The target is a bacterial DUF4325 domain-containing protein: MKIDISKFGTTLISRPSGKEAFLAFKSNLVNIVKSETIELDFEKISVLAPAWADEFITPLVRIYGKKVLFLNTENPSVQATLNILKKSKES

The starting antibody Fv, with its heavy chain (HC) and light chain (LC) each numbered sequentially: VH: QVQLVQSGAEVKKPGSSVKVSCKASGYTFSFSSLHWVRQAPGQGLEWMGIINVLLGSTYYNQRFKGRVTITADESTSTAYMELSSLRSEDTAVYYCARITIPRKPRHYWGQGTLVTVSS VL: DIVMTQTPLSLSVTPGQPASISCRSSQSVLLDGVDTYLHWYLQKPGQSPQLLIYKVSNRASGVPDRFSGSGSGTDFTLKISRVEAEDVGVYYCMQSLKFPLTFGQGTKLEIK

Structure prediction before any mutation:
Amino acid sequence: MKIDISKFGTTLISRPSGKEAFLAFKSNLVNIVKSETIELDFEKISVLAPAWADEFITPLVRIYGKKVLFLNTENPSVQATLNILKKSKES
Amino acid sequence: QVQLVQSGAEVKKPGSSVKVSCKASGYTFSFSSLHWVRQAPGQGLEWMGIINVLLGSTYYNQRFKGRVTITADESTSTAYMELSSLRSEDTAVYYCARITIPRKPRHYWGQGTLVTVSS
Amino acid sequence: DIVMTQTPLSLSVTPGQPASISCRSSQSVLLDGVDTYLHWYLQKPGQSPQLLIYKVSNRASGVPDRFSGSGSGTDFTLKISRVEAEDVGVYYCMQSLKFPLTFGQGTKLEIK
Repeated sequence: MKIDISKFGTTLISRPSGKEAFLAFKSNLVNIVKSETIELDFEKISVLAPAWADEFITPLVRIYGKKVLFLNTENPSVQATLNILKKSKES
Repeated sequence: QVQLVQSGAEVKKPGSSVKVSCKASGYTFSFSSLHWVRQAPGQGLEWMGIINVLLGSTYYNQRFKGRVTITADESTSTAYMELSSLRSEDTAVYYCARITIPRKPRHYWGQGTLVTVSS
Repeated sequence: DIVMTQTPLSLSVTPGQPASISCRSSQSVLLDGVDTYLHWYLQKPGQSPQLLIYKVSNRASGVPDRFSGSGSGTDFTLKISRVEAEDVGVYYCMQSLKFPLTFGQGTKLEIK
């Protein structure tokens, strides 16, 4: 299942909006076939902040693990945020 | 400049395994996904799978069911594709590729690695 | 799996003449009513594949304007307005909406 992250906006900053996005998205996951991947597409994202990502990406990866794939992560804001999430998980 | 440089050609016997390497340079390897695609002689392109380097997440074409393993080593910026239980129909050129479809796509394919499976 | 079907499988074209290649997908490759994930690649003799057209109609960087793509739904077309000798090779359509990524069978273009 490919997910255009810009469905939640192109400037993704606040923790409350990240939590709202996750709760809305979580209701769609009840229909996921068990062999299906979750592909997060960042093509259209202008800004991604760690606070938003921690409320959306962190719980998604915790629940689905190796089924989650990141696509089109060329944007520097996206890369910086994903690196921050990676480092906080390692410590 | 972005480059994907693959390991050299290999000749293998049926039932053995092959591991092809793909060394990346000119971009941030850890935030990329790499694809593997093969092409049998005179035939079309066949997608084998993808790795998301940051998470280590993989997805394999079920056609290879359990025979393909894709890994990455961030410290050397190198991805690997291992194909096990080789058969003669696995004779092909194996490509690693960065396939991105952003607003300004940049895609890069390795030079290909010929794997010949013969007894 | 989304099956991609190309026609014709081979073309022989006099230089300066147009060429047209069709691609049909077994199901829609449109995401959320916005983007259609159908792309065209060229593999020149002895080379790795290279992107020509992405998302139906957008030319990749450095691709001449004699190449154009069109289509909707499940039917797509690559056109070359005037074939040149450098255009020889095998053309593939590819969908990237769903895994596995799938290619058409390829269309070999030759010069008469």

All structures and binding effects described here are computed predictions, not measurements.

What happens to binding when the antibody carries LC Y37V and LC L97P?

Prediction: Binding probably deteriorates sharply, so the starting design remains the baseline. LC Y37 rests against target K2, while LC L97 only grazes target K2 and E39. The mutant cannot be placed reliably. Valine may be too short, or proline may distort the loop.

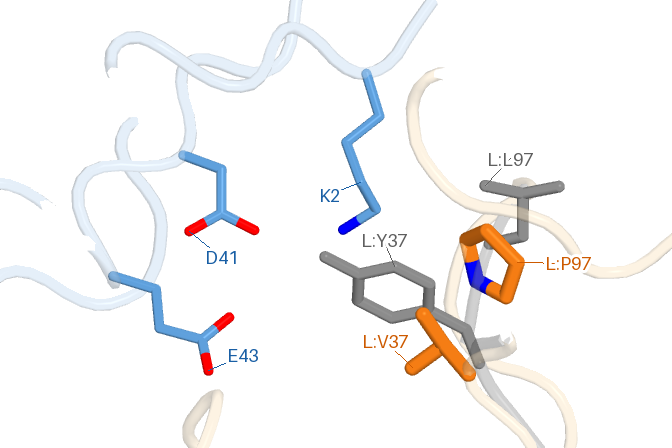
LC Y37V and LC L97P overlaid on the baseline pose near target K2, D41 and E43, with old side chains gray, new ones orange and target residues blue. In every panel, a dashed line is a polar contact in that particular model; the text goes by what most predictions agree on, which may be fewer bonds.

Is HC F31I with LC D32R expected to enhance or reduce affinity?

Prediction: Expected to reduce it greatly. HC F31 lies against target helix residues Q79, L82 and N83, and its backbone hydrogen-bonds to target T73. LC D32 skims target K7. No dependable pose emerges; losing the aromatic ring and putting arginine near a lysine are both plausible causes.

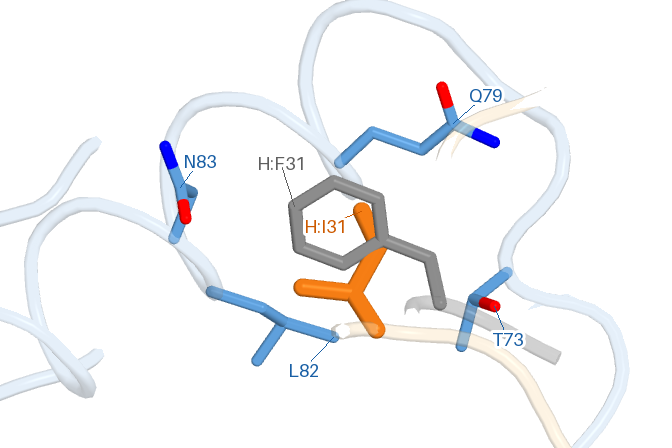
HC F31I with target T73, Q79, L82 and N83.

Is binding enhanced by LC D35K?

Prediction: No, essentially unaltered, and the baseline stays. The aspartate forms a salt bridge with target K44 but sits near the like-charged target E43. Lysine instead pairs with target D4 and E43 while lying against target K44, so attraction and repulsion may roughly balance either way.

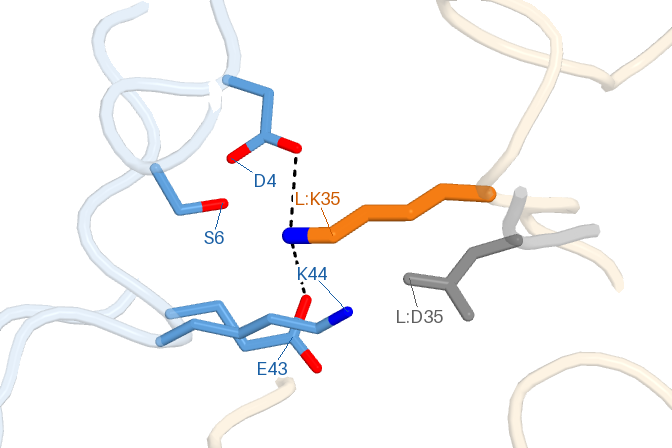
LC D35K with target D4, S6, E43 and K44.

What is LC D32E likely to do to binding?

Prediction: Likely diminish it severely. Glutamate keeps the charge and adds just one methylene, yet the mutant has no trustworthy pose. The aspartate's faint contact with target K7 does not explain so large a loss.

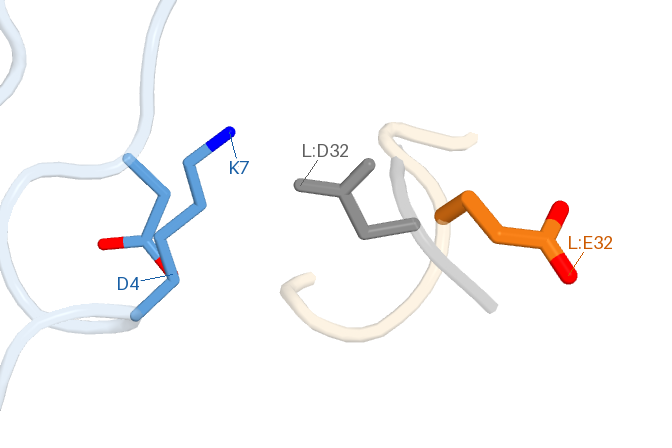
LC D32E with target D4 and K7.

For binding, is HC S33G with HC S57N an upgrade or a downgrade?

Prediction: A large downgrade. HC S33 and HC S57 hydrogen-bond to the backbone of a target strand, at F70 and V68 respectively. The mutant's placement is uncertain. Glycine removes a hydroxyl and asparagine adds bulk, and either could spoil the fit along this strand.

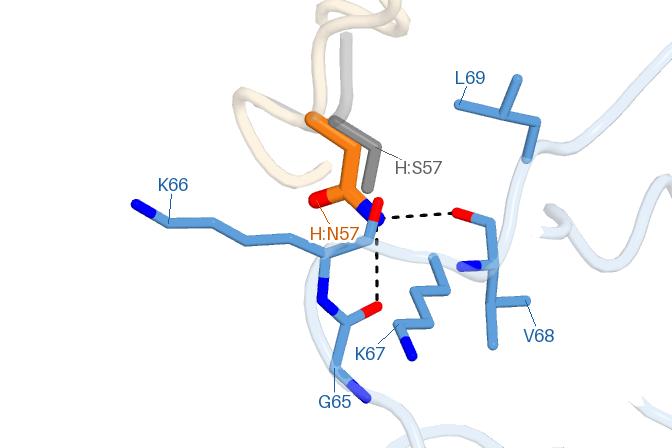
HC S57N with target G65, K66, K67, V68 and L69.

What does LC D35S do to binding?

Prediction: Nothing notable, and the mutation is not kept. Serine replaces the salt bridge to target K44 with a hydrogen bond and removes the negative charge near target E43. Less repulsion may offset less attraction.

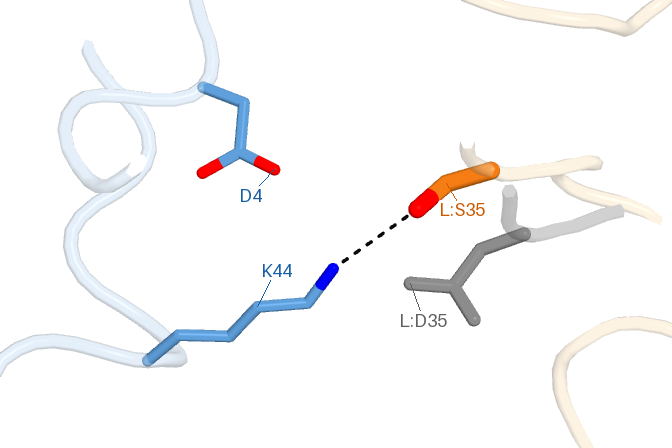
LC D35S with target D4 and K44.

What happens to binding when the antibody carries HC P102Y?

Prediction: Binding probably improves greatly, and this mutant becomes the baseline. The proline in CDR-H3 only brushes target E43 and N72, whereas tyrosine lies against target loop residues E74, N75 and P76. HC T100 also gains a hydrogen bond to target E74, and HC I50 meets target L69. The broad ring seems to cover surface that proline cannot reach.

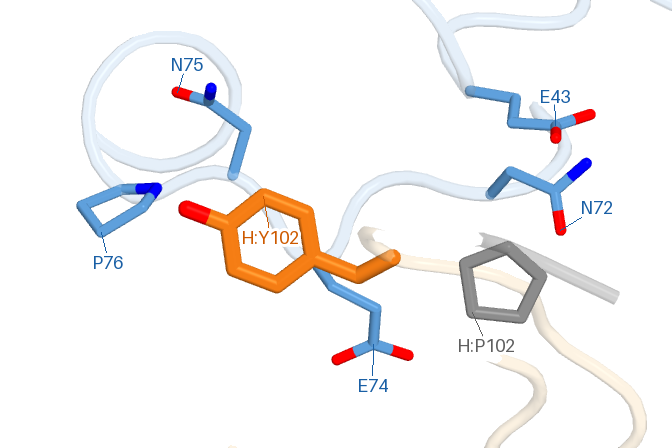
HC P102Y with target E43, N72, E74, N75 and P76.

Is HC I101L expected to enhance or reduce affinity?

Prediction: Expected to enhance it, and the mutation is carried forward. Both residues contact target E43 and hydrogen-bond through their backbone to target N72. New hydrogen bonds link HC T100 to target N72 and the LC S96 backbone to target K2. Moving the side chain's branch outward may let the loop settle better.

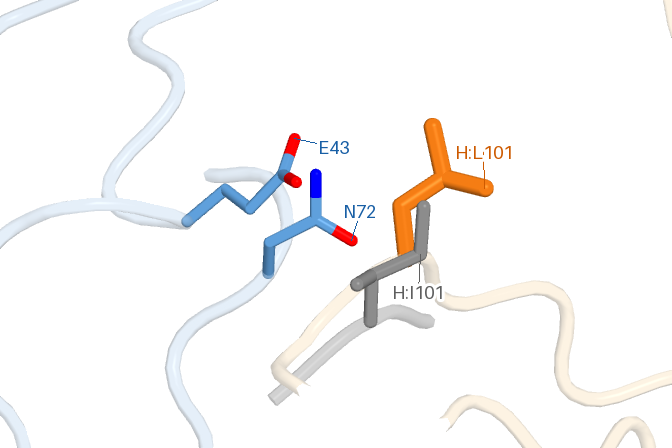
HC I101L with target E43 and N72.

Is binding enhanced by LC S96D?

Prediction: No, diminished. The backbone hydrogen bond from this CDR-L3 position to target K2 survives, but the baseline's salt bridge between LC D32 and target K7 disappears. The added charge may act indirectly, by shifting the neighboring loop.

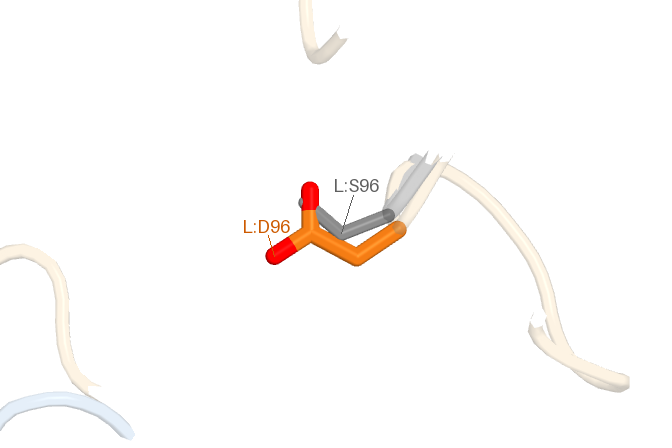
LC S96D, with no target residue close enough to draw.

What are LC V34W and LC Y37E together likely to do to binding?

Prediction: Likely diminish it drastically. In the baseline, LC V34 lightly touches target K44 and LC Y37 leans on target K2. No convincing pose remains. Added bulk at one CDR-L1 position or the lost ring at the other could be responsible.

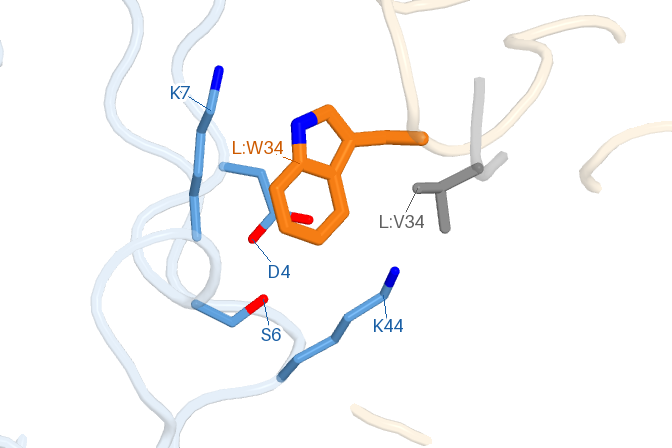
LC V34W with target D4, S6, K7 and K44.

For binding, is LC V34W alone an upgrade or a downgrade?

Prediction: A large downgrade, even with LC Y37 intact. Valine just reaches target K44, while tryptophan makes no lasting target contact. So small a contact change explains little, though the bulky ring may disturb CDR-L1.

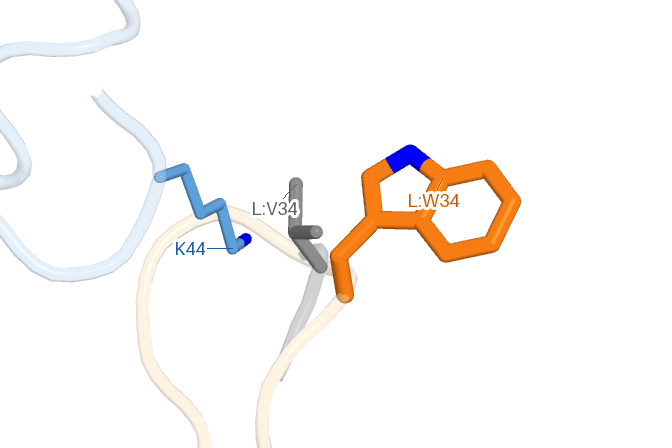
LC V34W with target K44.

What does HC N52S with HC I99F do to binding?

Prediction: It strengthens binding, and both mutations join the baseline. HC S52 keeps the hydrogen bond to the target F70 backbone and the contact with target L69. HC F99 grazes target N72, where isoleucine has no steady contact. Nearby, HC L55 trades target V68 for V61, and HC S33 loses its bond to target F70; HC T28 gains one to target Q79. The interface appears to resettle, and neither mutation can be credited alone.

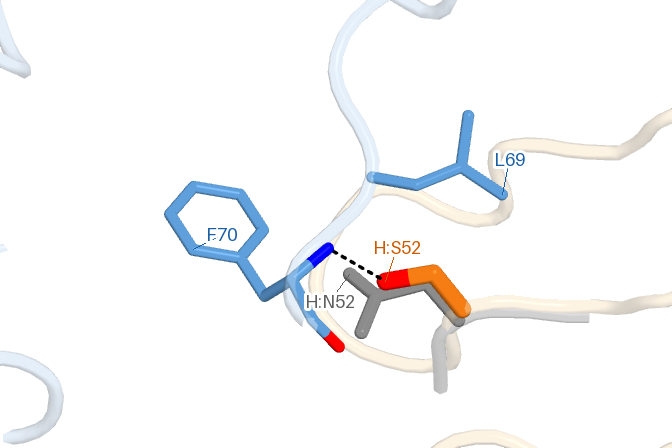
HC N52S with target L69 and F70.

What happens to binding when the antibody carries HC T100S?

Prediction: Binding probably stays level, so threonine remains. Both residues hydrogen-bond to target E74, suggesting that threonine's extra methyl contributes little.

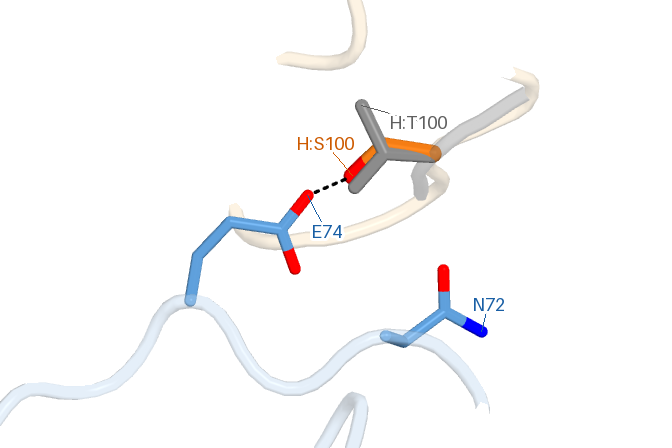
HC T100S with target N72 and E74.

Is HC L101N with LC F99L expected to enhance or reduce affinity?

Prediction: Expected to do neither, leaving the baseline unchanged. HC N101 retains leucine's contacts and adds a hydrogen bond to target N72. LC L99 still meets target E39 but loses phenylalanine's contact with target L69. The effects may cancel, or both may be small.

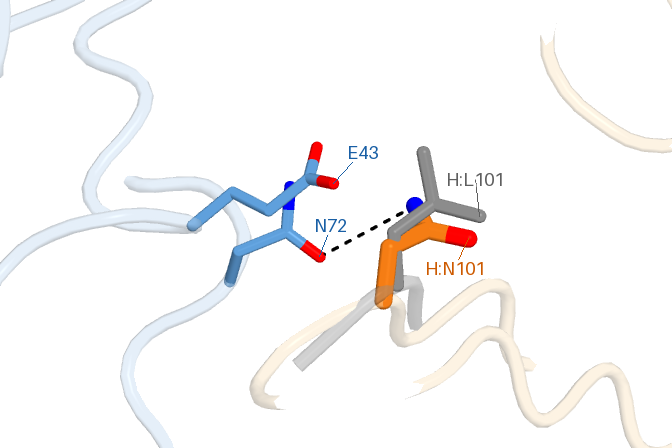
HC L101N with target E43 and N72.

Is binding enhanced by HC S52R with HC S57N?

Prediction: No, greatly diminished. Both serines hydrogen-bond to the target backbone, HC S52 at F70 and HC S57 at K66 and V68. The mutant has no reliable pose, perhaps because larger side chains cannot fit so close to the strand. HC S57N also appears in an earlier large loss, but is never isolated.

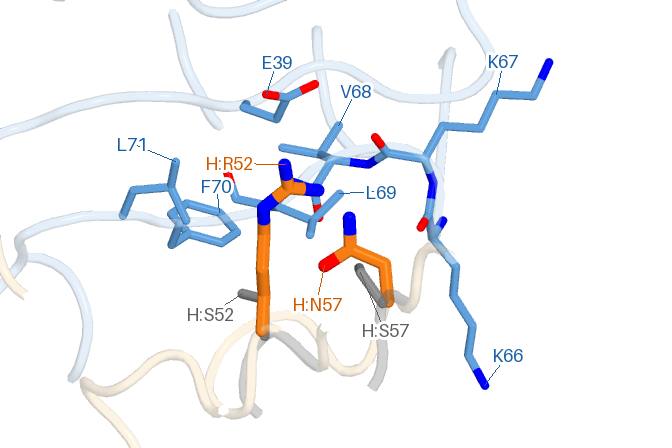
HC S52R and HC S57N overlaid on the baseline pose near target E39 and K66 through L71.

What are HC T28P and LC D35T likely to do to binding?

Prediction: Likely nothing, and neither is kept. Proline rests against target Q79 in place of threonine's hydrogen bond. LC T35 hydrogen-bonds to target K44, as serine does there, giving up a salt bridge but removing like charge near target D4 and E43.

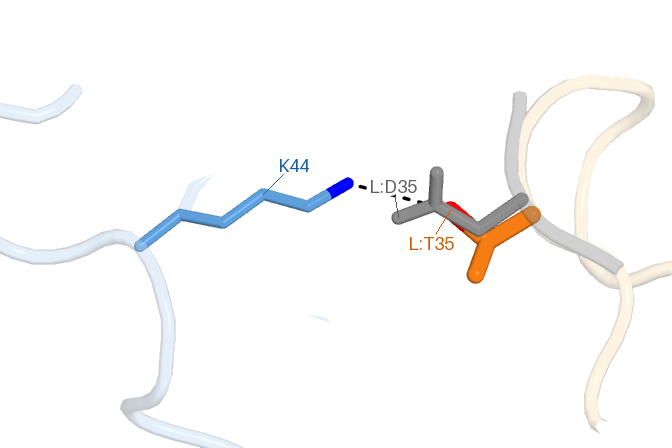
LC D35T with target K44.

For binding, is HC I50Y with LC Y37W an upgrade or a downgrade?

Prediction: A steep downgrade. HC I50 already touches target L69, and LC Y37 touches target K2. With both enlarged, the complex cannot be modelled with confidence, possibly because one or both sites become crowded.

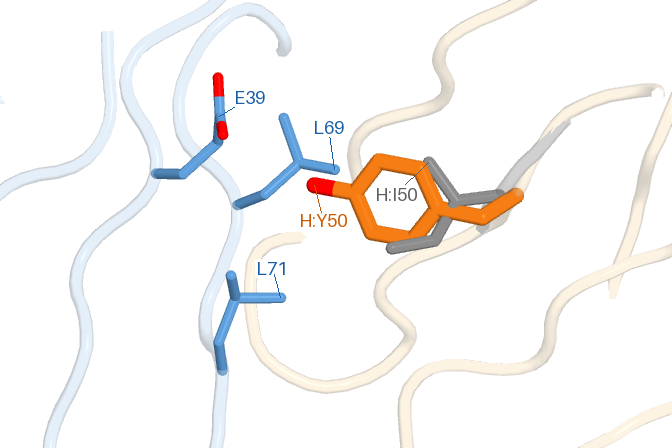
HC I50Y overlaid on the baseline pose near target E39, L69 and L71.

The best design overall carries HC N52S, HC I99F, HC I101L and HC P102Y, has a confidently modelled interface, and is predicted to bind far better than the start: VH: QVQLVQSGAEVKKPGSSVKVSCKASGYTFSFSSLHWVRQAPGQGLEWMGIISVLLGSTYYNQRFKGRVTITADESTSTAYMELSSLRSEDTAVYYCARFTLYRKPRHYWGQGTLVTVSS VL: DIVMTQTPLSLSVTPGQPASISCRSSQSVLLDGVDTYLHWYLQKPGQSPQLLIYKVSNRASGVPDRFSGSGSGTDFTLKISRVEAEDVGVYYCMQSLKFPLTFGQGTKLEIK

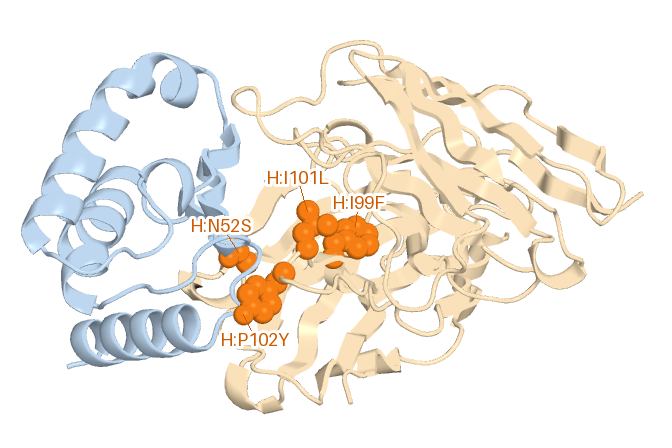
The final complex, with the target pale blue, the binder pale orange and side chains that differ from the start as orange spheres.

Against the target loop from N72 to P76, the predictions favor tyrosine at HC 102, the largest gain. Beside it, they prefer leucine to isoleucine at HC 101 and accept threonine or serine at HC 100, while HC R98 pairs with target E74.

Along the target strand from V68 to F70, they favor small hydrogen-bonding serines at HC 52 (tested only alongside HC F99) and HC 57, among hydrophobic HC I50, HC L54 and HC L55. The favored design also keeps aromatic HC F31 on the target helix and LC Y37 on target K2. LC 35 is permissive, accepting either charge or a small hydroxyl side chain.

The predictions argue against glutamate at LC 32, tryptophan at LC 34 and aspartate at LC 96. Less certainly, since the evidence comes from paired mutations, they discourage replacing HC F31 or LC Y37, or adding bulk at HC 50, HC 52 or HC 57.